Scientist: The target is Nicotiana small nuclear ribonucleoprotein E: MASTKVQRIMTQPINLIFRFLQSKARIQIWLFEQKDLRIEGRIIGFDEYMNLVLDDAEEVNVKKKSRKQLGRILLKGDNITLMMNTGK

The starting nanobody, numbered sequentially like the target, is: QVQLQESGGGLVQAGGSLRLSCAASGRTSSLYSMGWFRQAPGKEREFVAAVLLRGGSTYYADSVKGRFTISRDNAKNTVFLQMNSLKPEDTAVYYCAGLTNRIMRFPPESFDYWGKGTQVTVSS

Where do they meet?

Colleague: Nothing here has been made or tested; all structures and binding effects are predictions. The target offers a helix bearing F18, L21 and Q22, strands bearing I44, G45, F46, D47 and V53, and a loop with E48 and Y49. The binder's CDR3 lies along the strands, while its CDR2 and framework reach the helix.

Scientist: Taking the best design so far as the parent, what's the verdict on L99T with R105M in CDR3?

Colleague: Unfavourable, with much weaker predicted binding. The parent's L99 has no steady target contact, while R105 rests against target I44, near the similarly charged R72. The mutant can't be placed reliably, and neither edit can be blamed alone.

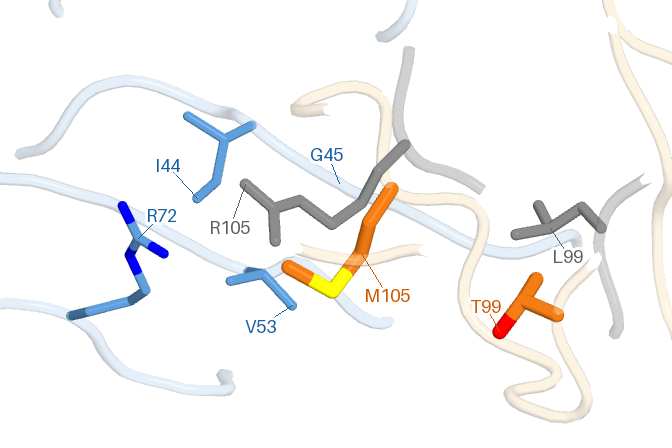
Binder edits L99T and R105M with target I44, G45, V53 and R72; old side chains are gray, new ones orange and target residues blue. In every panel, a dashed line is a polar contact in that particular model; the discussion ignores those that don't recur across predictions.

Scientist: Would ordering Y59S with R102K give me a better binder?

Colleague: No, a far worse one is predicted, with no dependable pose. In CDR2, Y59 covers target F18 and F46; in CDR3, R102 only grazes target F46, D47 and Y49. Losing the ring may matter, but the edits aren't separated.

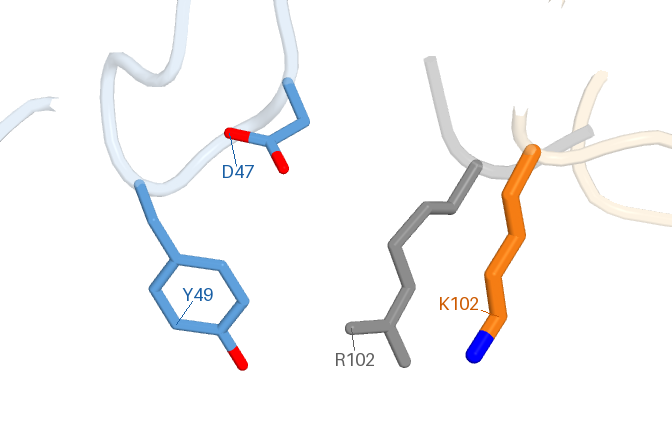
R102K overlaid on the parent's pose, with target D47 and Y49.

Scientist: Is I103A expected to keep, gain or lose binding?

Colleague: Likely to lose a great deal. This CDR3 isoleucine nestles against target G45, F46, D47 and V53. The mutant's placement is uncertain, but alanine's methyl is probably too small to cover that patch.

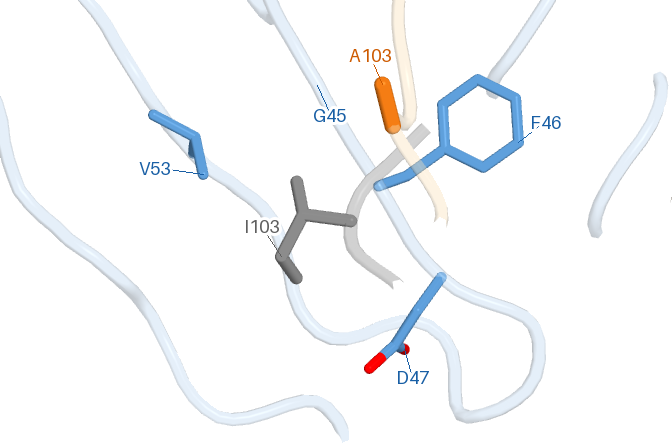
I103A on the parent's pose, with target G45, F46, D47 and V53.

Scientist: What's the verdict on R102H?

Colleague: Strongly unfavourable in the prediction, with no clear pose. The arginine only brushes the target, so its contacts hardly explain this. Its positive charge may suit the area around target D47 better than a mostly neutral histidine.

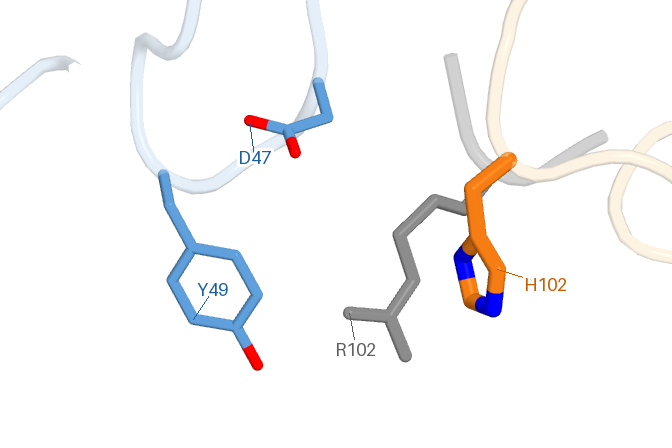
R102H on the parent's pose, with target D47 and Y49.

Scientist: Would Y32T, in CDR1, give me a better binder?

Colleague: No, a much worse one, as modelled. The tyrosine hydrogen-bonds to target E48. Threonine's hydroxyl may not reach that far, though the mutant's pose is too uncertain to tell.

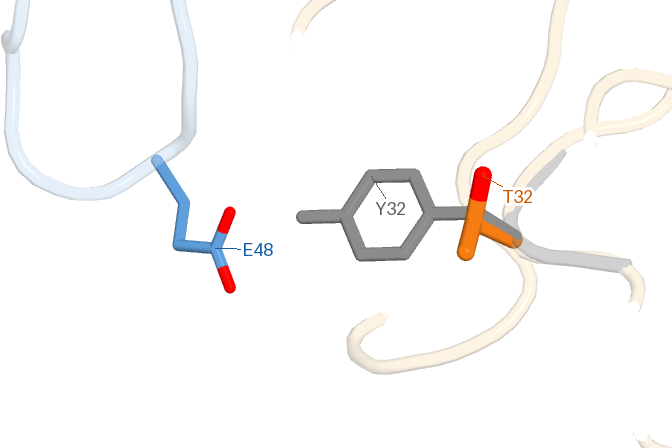
Y32T on the parent's pose, with target E48.

Scientist: Should I expect I103Y to keep, gain or lose binding?

Colleague: Expect a large loss. Isoleucine fits against the target strand around G45 and F46, where a bulky phenol ring may not. No trustworthy pose emerges for the mutant.

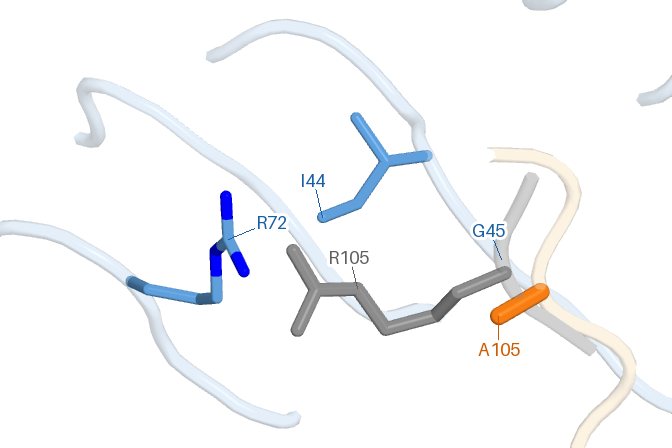
R105A with target I44, G45 and R72.

Scientist: Taking R105A before we go further with position 103, what's its verdict?

Colleague: Unfavourable, with far weaker predicted binding and no settled pose. Alanine removes the positive charge near target R72, but also the long chain against target I44. Relieving repulsion apparently isn't enough.

Scientist: And back at I103Y, would ordering it offer anything over the parent?

Colleague: No, it is a far worse predicted binder. Set beside I103A, it suggests that this patch tolerates neither a much smaller nor a much larger side chain.

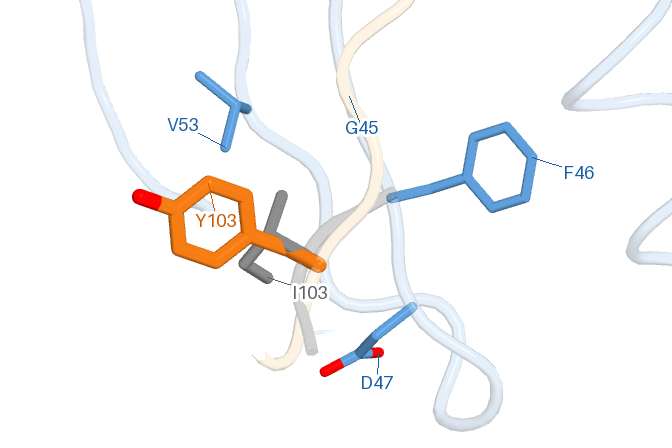
I103Y on the parent's pose, with target G45, F46, D47 and V53.

Scientist: Would ordering I103V give me a better binder?

Colleague: No, a much worse one is computed, and it can't be positioned with confidence. Valine keeps the branching but is one carbon shorter, which suggests a very exact fit between isoleucine and the target strands.

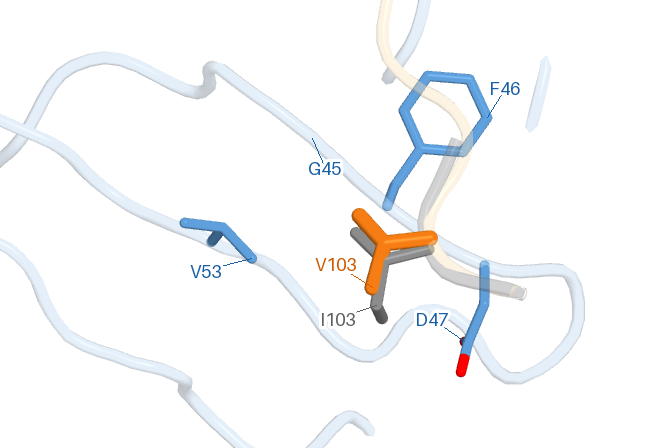
I103V on the parent's pose, with target G45, F46, D47 and V53.

Scientist: Is M104W with R105L expected to keep, gain or lose binding?

Colleague: Likely to lose binding. In CDR3, M104 touches target F46 and shares a backbone hydrogen bond with it, while R105 meets target I44. Tryptophan might disturb that backbone pairing, but the pose is unresolved and leucine could also be responsible.

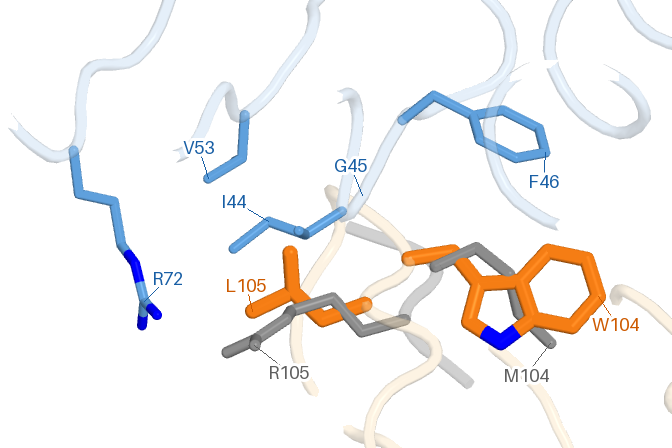
M104W and R105L with target I44, G45, F46, V53 and R72.

Scientist: What's the verdict on Y32F with Y59T?

Colleague: Unfavourable: predicted binding drops sharply, with no reliable placement. One edit removes the hydroxyl available to target E48, the other the ring against target F18 and F46. Either could contribute.

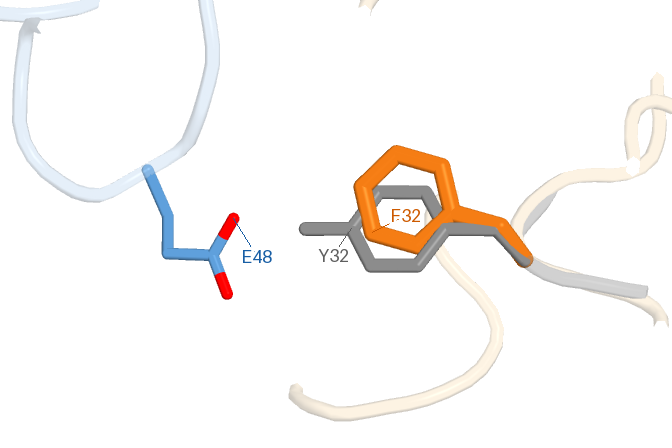
Y32F on the parent's pose, with target E48.

Scientist: Would Y59R give me a better binder?

Colleague: No, the prediction is far worse. The parent's ring lies against target F18 and F46, an oily surface that presumably suits a charged group poorly. Where the arginine would sit is unclear.

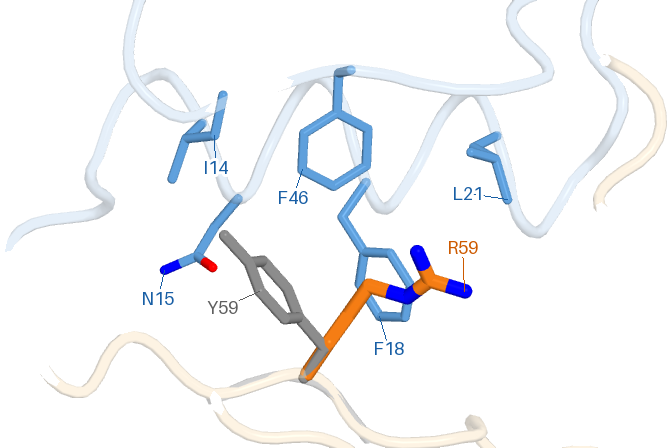
Y59R on the parent's pose, with target I14, N15, F18, L21 and F46.

Scientist: Should S57D, in CDR2, keep, gain or lose binding?

Colleague: It's likely to lose heavily. The serine makes no consistent target contact and the mutant has no convincing pose, so contacts don't explain the result.

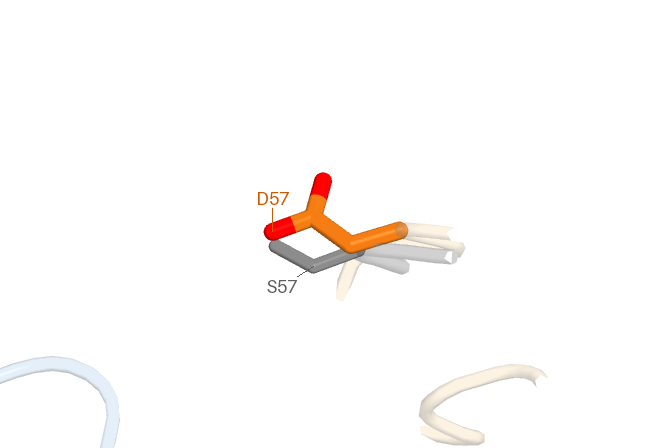
S57D, with no target residue near enough to draw.

Scientist: What's the verdict on T100I, in CDR3?

Colleague: Unfavourable, with much weaker modelled binding and an uncertain pose. The threonine has no lasting contact to lose. An effect on loop shape is possible, but that's conjecture.

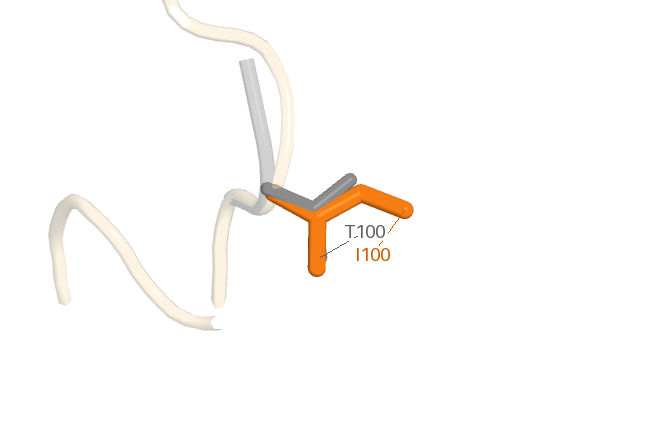
T100I on the parent's pose, with no target residue near enough to draw.

Scientist: Would ordering R105Y give me a better binder?

Colleague: Yes, a better one is predicted, and it becomes the parent. Tyrosine keeps the contact with target I44 and adds G45 and V53, without putting a positive charge near target R72. That seems to outweigh binder M104 losing its packing against target F46.

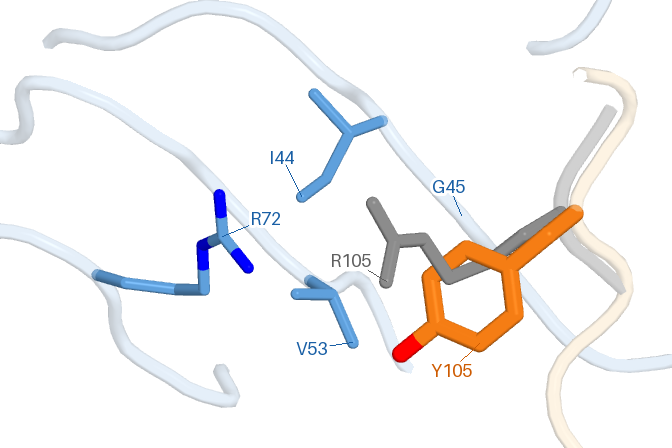
R105Y with target I44, G45, V53 and R72.

Scientist: Is Y105L with F106I expected to keep, gain or lose binding?

Colleague: Likely to lose a lot, with no credible pose. The parent's Y105 covers target I44, G45 and V53, and its CDR3 neighbour F106 meets target F18, L21 and F46. Smaller branched chains probably can't replace both flat rings, though their separate effects are unknown.

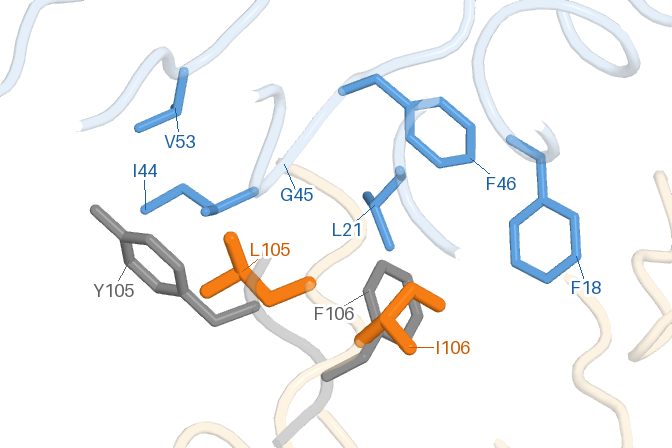
Y105L and F106I with target F18, L21, I44, G45, F46 and V53.

Scientist: What's the verdict on Y32R with Y59F?

Colleague: Favourable: predicted binding improves greatly, and both edits join the parent. Binder F59 keeps target F18 and F46 and adds I14, so dropping the hydroxyl may suit this nonpolar patch. By this stage Y32 has no steady target contact, and neither does R32. Elsewhere, binder F47 regains contact with target F18, and binder L52 now meets target E48. Neither edit can take sole credit.

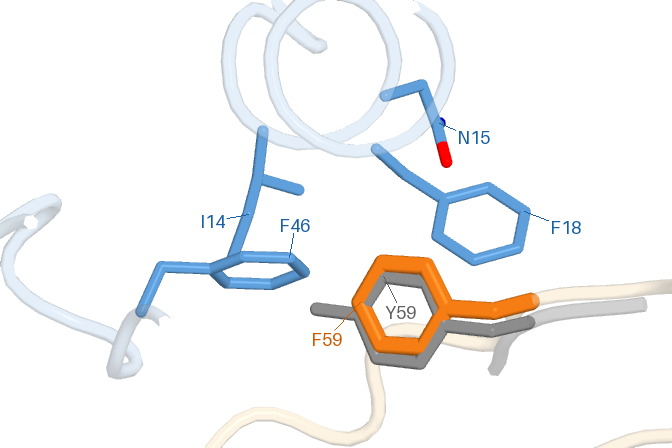
Y59F with target I14, N15, F18 and F46.

Scientist: Would F59P with Y105Q give me a better binder than I have now?

Colleague: No, a far worse one is expected, with its placement in doubt. The edits remove one ring from target I14, F18 and F46 and another from target I44, G45 and V53. Proline might also distort the binder's backbone.

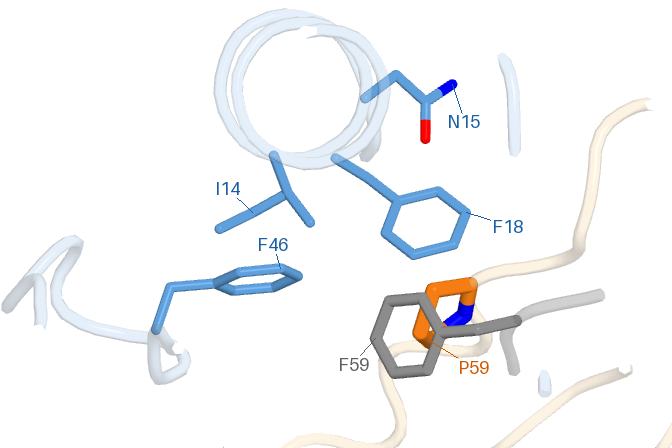
F59P with target I14, N15, F18 and F46.

Scientist: Which design is best overall?

Colleague: The one carrying Y32R, Y59F and R105Y, which has a confidently modelled interface and far better predicted binding than the start: QVQLQESGGGLVQAGGSLRLSCAASGRTSSLRSMGWFRQAPGKEREFVAAVLLRGGSTFYADSVKGRFTISRDNAKNTVFLQMNSLKPEDTAVYYCAGLTNRIMYFPPESFDYWGKGTQVTVSS

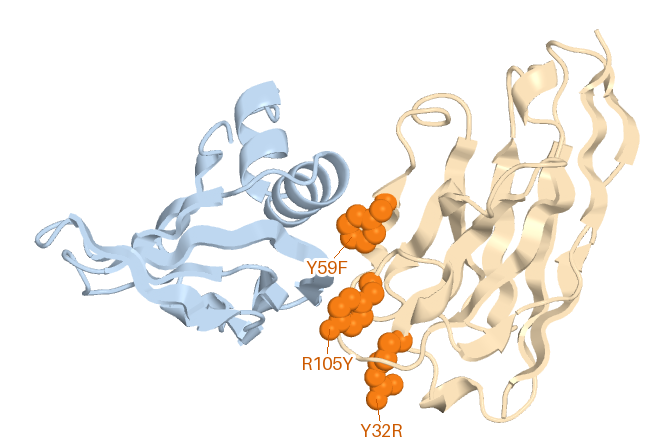
The whole final complex, with the target pale blue, the binder pale orange and the side chains changed by Y32R, Y59F and R105Y as orange spheres.

Scientist: So what does this target want from a binder?

Colleague: The predictions favour aromatic rings over its nonpolar surface: binder F59 against target I14, F18 and F46, binder Y105 across target I44, G45 and V53, and binder F106 and F47 around target F18. At binder position 103 they favour isoleucine over alanine, valine or tyrosine.

Polar contacts complete the modelled interface. Binder M104 pairs its backbone with that of target F46, and binder Y60 makes a backbone hydrogen bond to target Q22. Binder R102 now forms a salt bridge with target D47 and leans on target Y49.

The predictions argue against arginine at binder position 59, histidine at 102, alanine at 105, and mutants that strip out the interface rings. They also disfavour S57D and T100I, so a position without steady contacts isn't necessarily free to change.